Fitting a helical minibinder to a pomegranate enzyme

The site considered here, on an ADP-ribosyl cyclase/cyclic ADP-ribose hydrolase from pomegranate (Punica granatum), poses a mixed chemical problem. Greasy side chains on its helices and strands lie beside loops that carry charges and polar backbone groups. Covering a greasy surface is generally favorable, but a polar group that loses its water needs a new partner.

The target sequence, possibly one domain of the enzyme, is: MDVSSCSSKIYDVFLSFRGPDVRKSFADCLYHGLKDAGISVFRDEEELPVREPIHPKLVQAIQQSKISMPIFSRDYASSKSCLMEMQQMLDCQRTGDHFILPIFFDIGPSVVKDQIGTFRNSFRKHERNGVDPEKISMWKYALEKIGHLKGWDLQNIENG

The starting binder, 64 residues long, is: MRRRRRRRRRRRRRRRRRRREFEELVDELSDILDEALESGSGGSLENIVVIAVIIIKFFLRILD

Here is the predicted structure of the unmutated complex.
């Protein structure tokens, strides 16, 4: 029985990605492949300005999705929009019938869960730009939890 | 009141079990994806996407 009776599942998959990193390559191909296979996919096609709180449409779309797929790429953590979506995915997983399938596209799980490499640089920039330290702490916690989830590590496959 | 607590405990246990089952399946299918790509059928972005779509369709059928 679907435990999300307050929110029906409209989408099969919610895609979260940083456009400049992966849109014209992996994310576009995946989106169209899923659509062509009859899978309902939410992808934010408009690059909305970053806002607080996260846009209600995105919150609802994640809640109304069976699976969220964060596509972790080199500069994923530089995007506050991506970080807000990723945090919402974790919230949905904890409170609802929602599954997260992370894709480690061009970075490994350790970069995500320990916020090293390019993710460390991204958080240093957020700190310099005056982002609320509590938000940074919450984002790092969410990345740690999601980075420990079973997912697809495409970094090794592409390099092999 | 007691009935509410039992429902919450049952939902949490069921959710944890389903999540574990999902994660185990992701792990198994990731191994299959790795093997398929190593056998020389992978390497292009389109091939990775085709395999990923098949696996996701399988997940969706399991979750139903």
């Amino acid at each position: 029985m679907d435990v999300s009776s307050c929110s029906s599942k409209i989408y099969d998959v919610f895609l979260s990605f940083r456009g400049p990193d992966v849109r014209k390559s992996f994310a576009d191909c995946l989106y169209h492949g899923l659509k062509d296979a009859g899978i309902s996919v939410f992808r934010d096609e408009e690059e909305l300005p970053v806002r607080e709180p996260i846009h209600p449409k995105l919150v609802q779309a994640i809640q109304q999705s069976k699976i969220s797929m964060p596509i972790f790429s080199r500069d994923y953590a530089s995007s506050k929009s991506c970080l807000m979506e990723m945090q919402q995915m974790l919230d949905c997983q904890r409170t609802g019938d929602h599954f997260i399938l992370p894709i480690f596209f061009d970075i490994g799980p350790s970069v995500v869960k320990d916020q090293i490499g390019t993710f460390r640089n991204s958080f240093r920039k957020h700190e310099r730009n005056g982002v609320d330290p509590e938000k940074i702490s919450m984002w790092k916690y969410a990345l740690e939890k999601i980075g420990h989830l079973k997912g697809w590590d495409l970094q090794n496959i592409e390099n092999g | 009141m007691r009935r509410r607590r039992r429902r919450r405990r049952r939902r949490r246990r069921r959710r944890r079990r389903r999540r574990r089952e999902f994660e185990e399946l992701v792990d198994e299918l990731s191994d299959i994806l790795d093997e398929a790509l190593e056998s020389g059928s992978g390497g292009s972005l389109e091939n990775i996407v085709v395999i990923a779509v098949i696996i996701i369709k399988f997940f969706l059928r399991i979750l139903d």

The binder lays two helices against the site. The first runs from the target's loop around Gly96, past Phe99 and Leu101, to Trp152. The second meets the target's Phe26, Leu34, Ile67 and Trp152. All structures and binding outcomes here come from computation, not experiment. Each design is made from the best one so far, called the parent, and compared with it.

Problem: What do p.Phe59Ala and p.Asp64Met do together at the binder's C-terminal end?

Solution: The design ranks worse and is dropped. In the parent, Phe59 rests on the target's Leu101, and Asp64 forms a salt bridge with the target's Lys66. The new binder cannot be placed reliably, so its contacts are unknown. Losing the ring, the charge or both could be responsible.

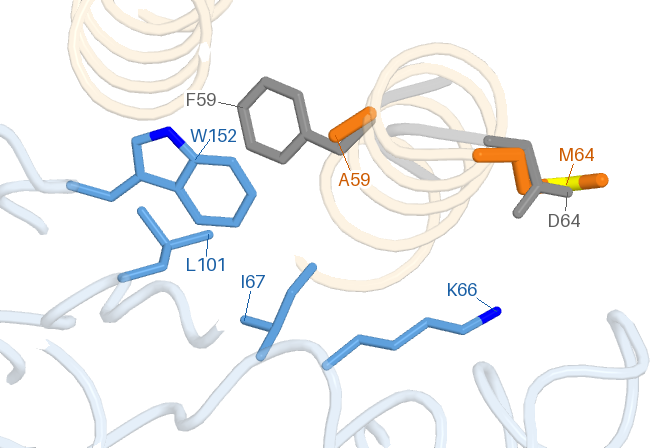
The p.Phe59Ala and p.Asp64Met substitutions, with old side chains in gray, new ones in orange, and target Lys66, Ile67, Leu101 and Trp152 in blue. Throughout, dashed lines are the polar contacts of just the one model drawn; the text counts only contacts that most of the models share.

Problem: How does p.Val50Glu, in the second helix, fare?

Solution: It is predicted to strengthen binding, and this design becomes the parent. Neither valine nor glutamate holds a lasting contact with the target, so direct contacts do not explain the gain. A charged side chain may simply suit a position away from the interface.

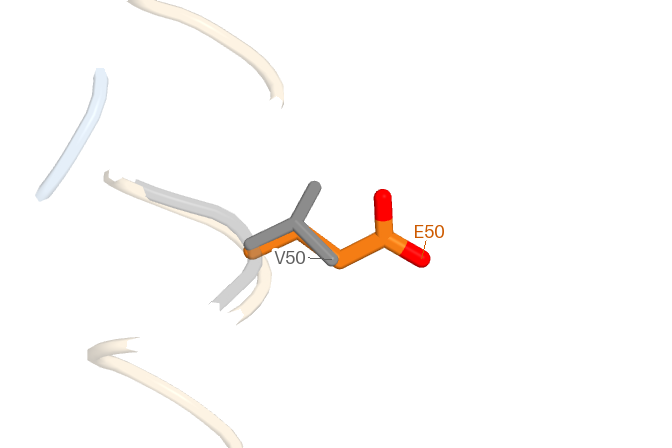
The p.Val50Glu substitution, with no target residue near enough to draw.

Problem: What follows from combining p.Arg15Asn and p.Asp34Tyr in the first helix?

Solution: The pair ranks better, and both substitutions are carried forward. Arg15 lies against the target's Gly96, whereas Asn15 only grazes that residue and Thr95. Asp34 has no steady partner, but Tyr34 hydrogen bonds to the target backbone at Gly151 and Asp153. Those bonds are a plausible source of the gain, though this design cannot separate the two changes.

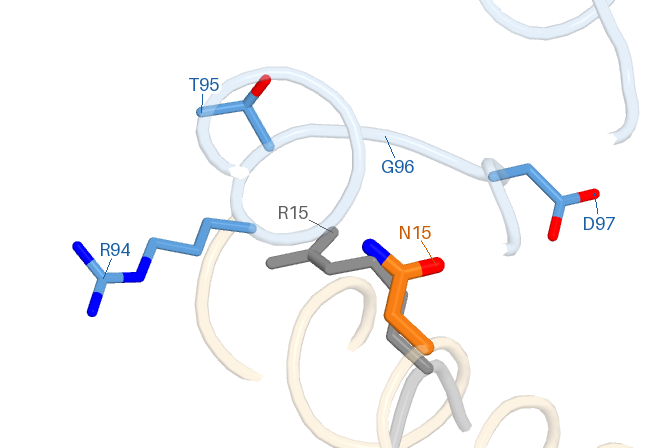
The p.Arg15Asn substitution beside target Arg94, Thr95, Gly96 and Asp97.

Problem: What happens when p.Asn15Phe puts a ring beside the target's Gly96 loop?

Solution: The ranking hardly moves, and the parent stays. Phe15 settles against the target's Thr95, Gly96 and Asp97, a stretch that asparagine only brushes. A hydrophobic ring probably gains little from touching so polar a surface.

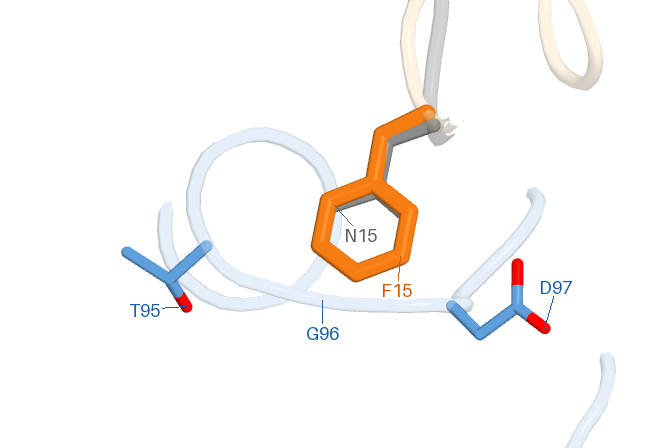
The p.Asn15Phe substitution with target Thr95, Gly96 and Asp97.

Problem: How does the first helix respond to p.Phe22Asp?

Solution: This design is expected to be a far weaker binder and is discarded. Phe22 covers the target's strand residues Phe99 and Leu101, while aspartate reaches only Phe99. The binder's Arg18, Arg19 and Glu23 lose contacts too. The likely cost is twofold: less greasy surface is covered, and a charge sits against a hydrophobic patch.

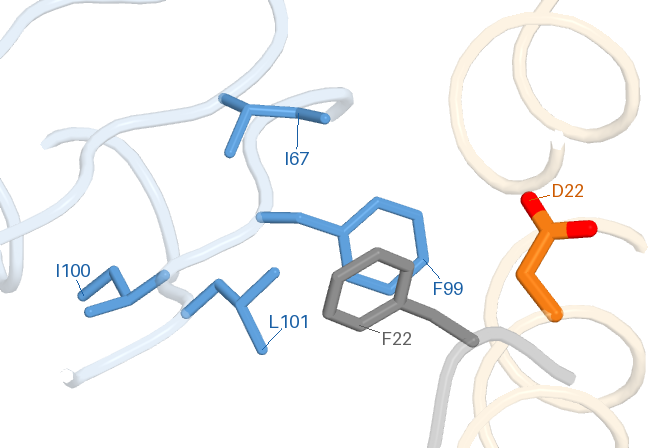
The p.Phe22Asp substitution with target Ile67, Phe99, Ile100 and Leu101.

Problem: What is the effect of p.Leu33Asp, further along that helix?

Solution: It ranks far worse, so leucine stays. Leu33 leans on the target's Trp152, but aspartate finds no stable contact, and the hydrogen bond from the binder's Ser30 to that tryptophan disappears. Binder Tyr34 and Arg18 also lose their links to target Asp153 and Asp97, respectively. Hydrophobic packing here seems to help seat the whole helix.

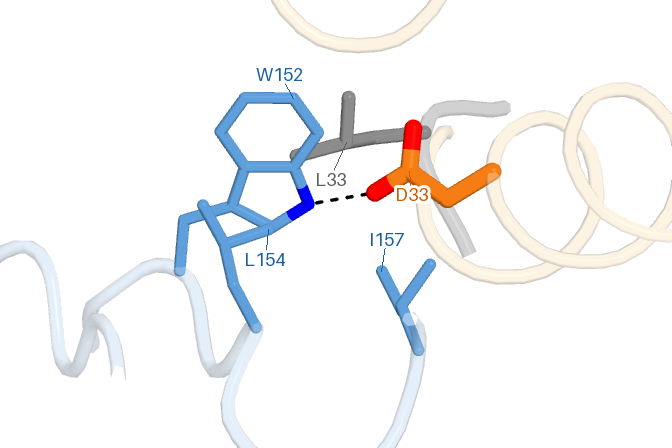
The p.Leu33Asp substitution near target Trp152, Leu154 and Ile157.

Problem: What comes of trading a charge for a ring with p.Glu23Phe?

Solution: The model makes this design less likely to bind, and it is set aside. Glu23, in the first helix, touches the target's Lys150. Phenylalanine keeps that contact and adds the neighboring Leu149, so the contacts offer no clear reason for the decline.

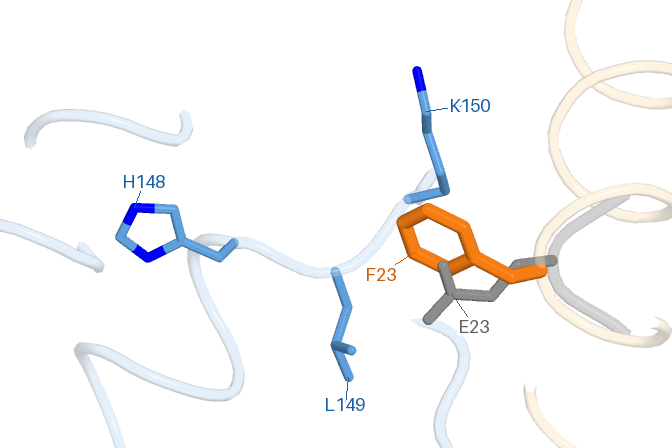
The p.Glu23Phe substitution alongside target His148, Leu149 and Lys150.

Problem: How does p.Arg19Gln, a shorter and neutral side chain in the first helix, compare?

Solution: It ranks better and gives the new parent. Arg19 rests on the target's Gln93. Glutamine does too, but also reaches the target's Leu149 and hydrogen bonds to the backbone of its Ile100. Nearby, binder Asn15 gains hydrogen bonds to target Gln93 and Arg94, and binder Arg11 meets target Thr95. The smaller amide may let this end of the helix fit more closely.

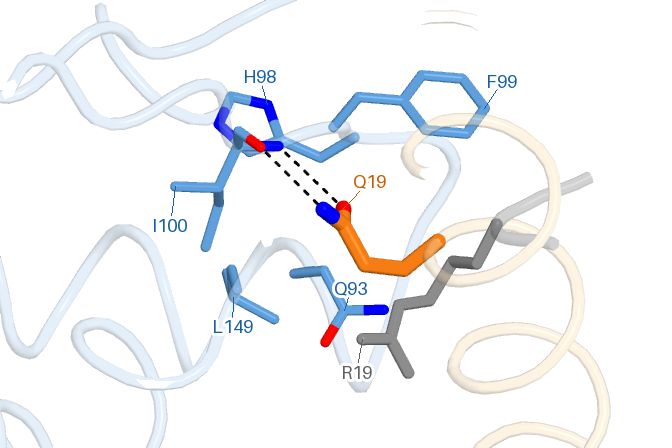
The p.Arg19Gln substitution among target Gln93, His98, Phe99, Ile100 and Leu149.

Problem: Does trimming a first-helix side chain with p.Leu29Ala matter?

Solution: Predicted binding is essentially unchanged, and the parent is retained. Neither leucine nor alanine engages the target steadily, and both suit a helix, which may be why the swap is tolerated.

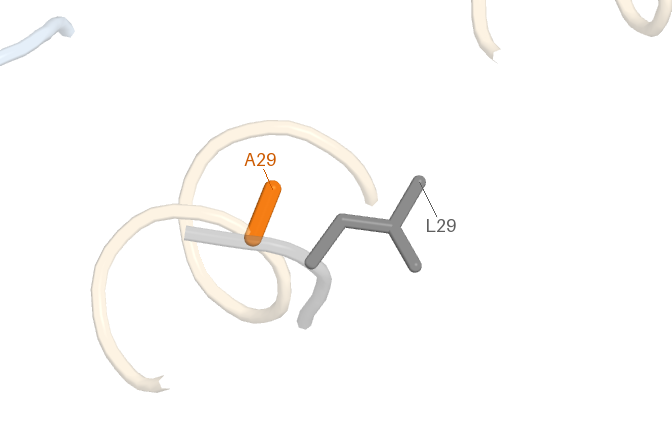
The p.Leu29Ala substitution, with no target residue close enough to show.

Problem: What do p.Asn15Phe and p.Ala52Met, one in each helix, do to this parent?

Solution: Together they are predicted to weaken binding greatly, and neither is kept. Asn15 now hydrogen bonds to the target's Gln93, Arg94 and Gly96, while Phe15 merely touches Gly96. Binder Arg11 and Gln19 lose their bonds to the target backbone as well. Ala52 sits on the target's Trp152, and methionine extends to its Phe26 and Leu154, possibly crowding them. Either change could contribute, since position 15 has more to lose than when phenylalanine was first tried.

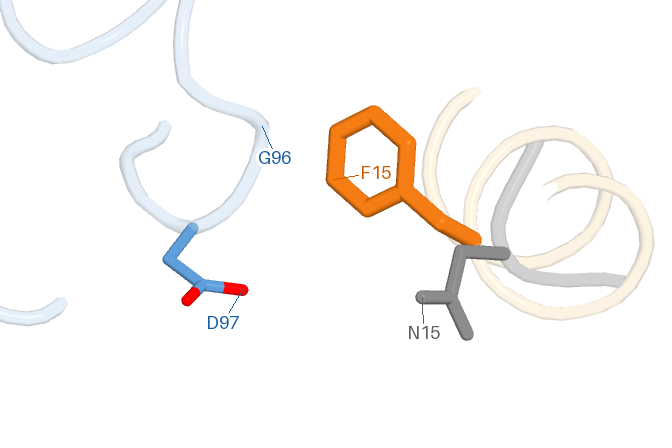
The p.Asn15Phe substitution near target Gly96 and Asp97, with the old binder laid onto the new pose.

Problem: What does p.Ala52Leu do alone?

Solution: The design ranks worse, so alanine remains. Leucine keeps the contact with the target's Trp152 and adds its Phe26, but binder Tyr34 loses its bond to target Gly151. A larger side chain may wedge against these rings and shift the binder, despite being suitably greasy.

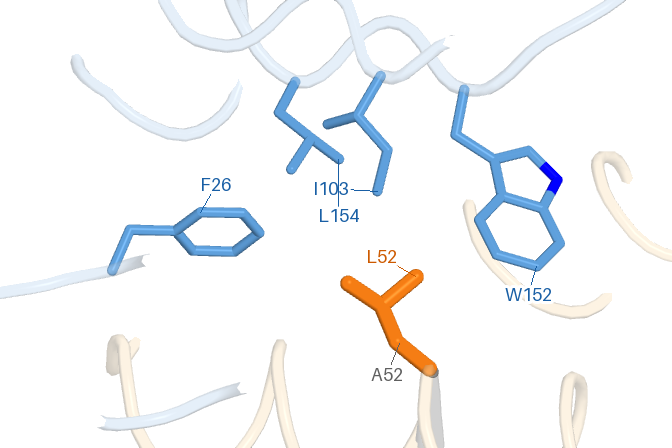
The p.Ala52Leu substitution with target Phe26, Ile103, Trp152 and Leu154.

Problem: How does p.Leu45Thr, early in the second helix, turn out?

Solution: It ranks about level with the parent and is not adopted. Leu45 contacts the target's Ser25 and Phe26. Threonine touches the target's Phe26 and Cys29 and hydrogen bonds to its Glu158, perhaps making up for the smaller hydrophobic surface.

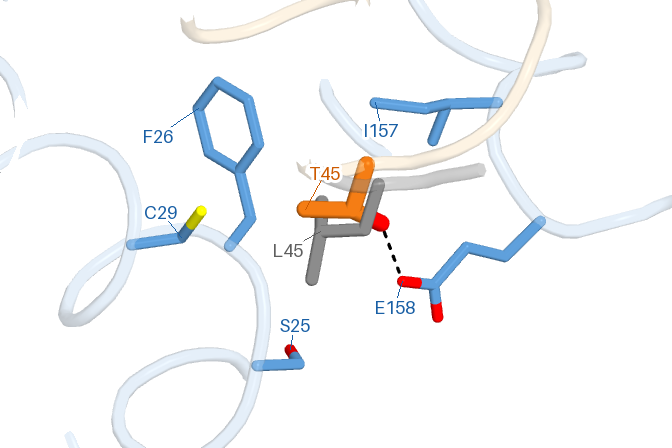
The p.Leu45Thr substitution with target Ser25, Phe26, Cys29, Ile157 and Glu158.

Problem: And what of p.Glu46Leu, next door?

Solution: By the model, binding is about as likely as before, and the parent stands. Glu46 only skims the target's Cys29, and leucine makes no lasting contact. Contacts elsewhere come and go, but the added greasy group apparently has nothing to cover.

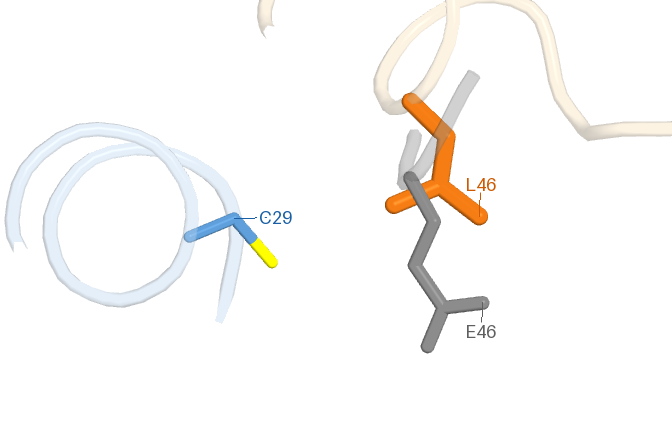
The p.Glu46Leu substitution near target Cys29.

Problem: What changes when p.Tyr34Arg puts a flexible, charged side chain in the first helix?

Solution: A weaker binder is expected, so tyrosine is kept. Its hydrogen bonds to the target backbone at Gly151 and Asp153 vanish, and arginine finds no steady replacement, even with that acidic residue nearby. This single substitution supports the idea that Tyr34 contributes in its own right, perhaps because its rigid ring holds the hydroxyl in place.

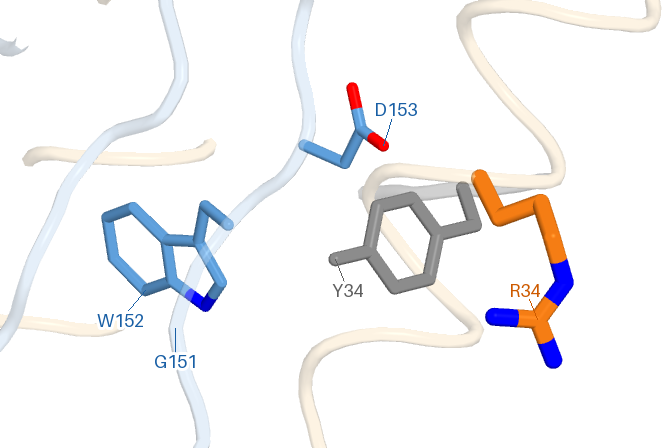
The p.Tyr34Arg substitution beside target Gly151, Trp152 and Asp153.

Problem: What happens when p.Glu23Ala removes most of that side chain?

Solution: The ranking is much the same, and the parent is unchanged. In this parent, Glu23 lies along the target's Leu149 and Lys150 and bonds to the latter's backbone. Alanine retains only a touch on Lys150. Binder Gln19 gains hydrogen bonds to target Gln93 and His98 while binder Arg11 and Asn15 lose bonds, so the changes may cancel.

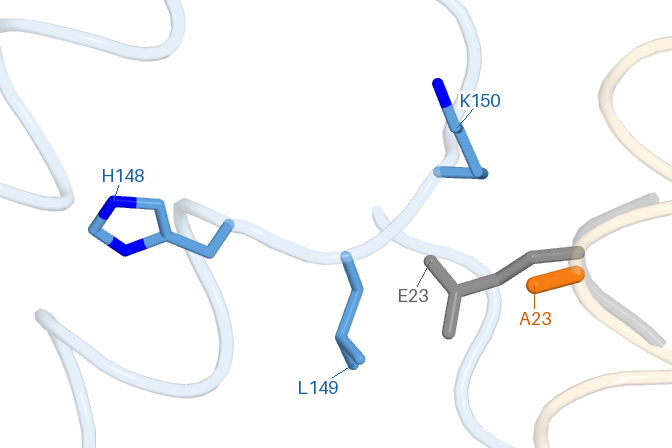
The p.Glu23Ala substitution with target His148, Leu149 and Lys150.

Problem: What about reversing the charge with p.Glu23Arg?

Solution: Again there is no clear change in predicted binding, and glutamate stays. Arginine keeps the contacts with the target's Leu149 and Lys150 and hydrogen bonds to its backbone at Ile100 and Lys150. Since alanine and arginine are both tolerated, loss of the negative charge is unlikely to explain the earlier result with phenylalanine.

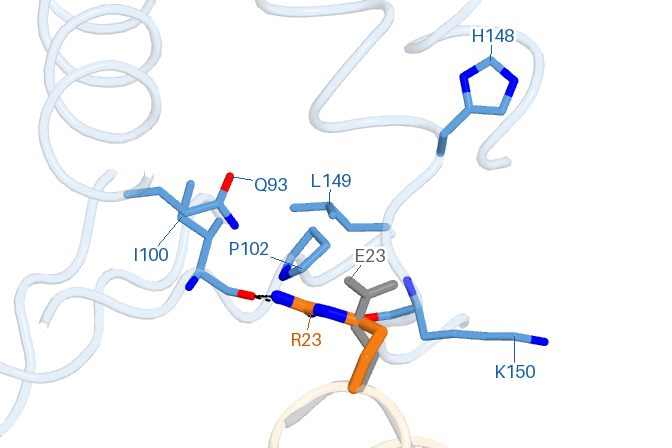
The p.Glu23Arg substitution among target Gln93, Ile100, Pro102, His148, Leu149 and Lys150.

Problem: How do p.Gln19Phe and p.Leu63Ile perform as a pair?

Solution: They rank worse and are left behind. Phe19 contacts the target's Gln93 and Phe99, but its ring cannot make glutamine's bond to the target's Ile100 backbone. Binder Arg11 and Asn15 also lose hydrogen bonds. At the end of the second helix, Ile63 meets the target's Ile67 and Phe99 just as leucine does. The contacts point toward position 19, although neither substitution is tested alone.

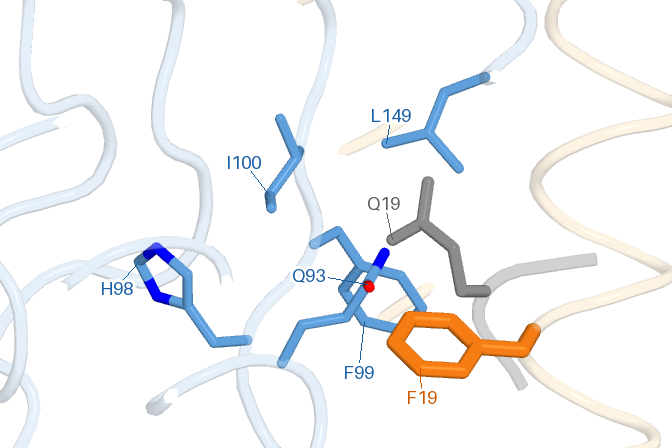
The p.Gln19Phe substitution with target Gln93, His98, Phe99, Ile100 and Leu149.

Problem: What does p.Asn15Tyr, a ring bearing a hydroxyl, bring?

Solution: It is predicted to weaken binding, and asparagine stays. Tyrosine lies against the target's Thr95 and Gly96 but gives up the hydrogen bonds to its Gln93, Arg94 and Gly96. Binder Arg11 and Gln19 lose their bonds to the target backbone too. A ring at position 15 seems harmless while that residue is loosely engaged, but costly once this network has formed.

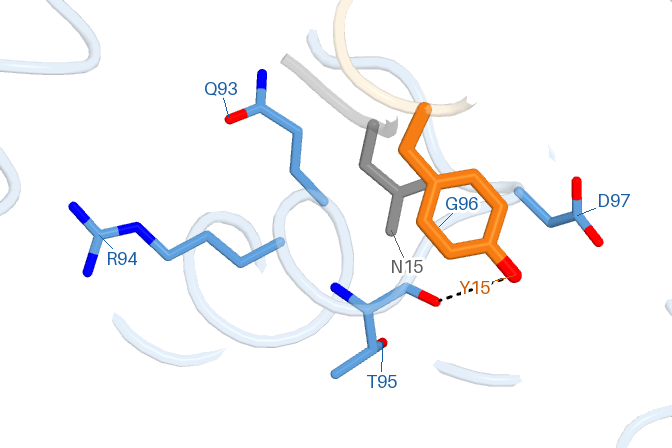
The p.Asn15Tyr substitution beside target Gln93, Arg94, Thr95, Gly96 and Asp97.

The best design overall carries p.Arg15Asn, p.Arg19Gln, p.Asp34Tyr and p.Val50Glu. It ranks far better than the starting binder, and its interface is predicted with confidence.

Its sequence is: MRRRRRRRRRRRRRNRRRQREFEELVDELSDILYEALESGSGGSLENIVEIAVIIIKFFLRILD

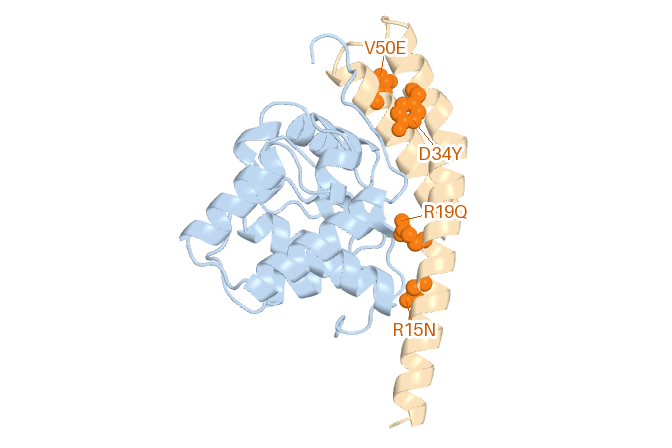
The whole final complex, with the target in pale blue, the binder in pale orange, and side chains that differ from the start as orange spheres.

Against this target, the predictions favor a hydrophobic center. The binder's Phe22 covers the target's Ile67, Phe99 and Leu101, and its Leu33 rests on the target's Trp152. Binder Val49, Val53, Ile55, Ile56, Phe59, Leu60 and Leu63 extend that greasy face, though none is tested alone. Binder position 52, also against the tryptophan, does best as a small alanine.

Around that center, the predictions favor neutral polar side chains that reach the target's backbone: Asn15 for target Arg94 and Gly96, Gln19 for target Ile100, and Tyr34 for target Gly151 and Asp153. Modelled salt bridges join binder Arg18, Asp27 and Asp64 to target Asp97, Lys150 and Lys66, respectively, but their individual value is unknown. Glutamate is preferred to valine at binder position 50, while positions 29, 45 and 46 tolerate the substitutions tried.

The changes to avoid in the binder, by these predictions, are aspartate at 22 or 33, extra bulk at 52, phenylalanine at 23, arginine at 34, and aromatic rings that displace the hydrogen bonds around 15 and 19.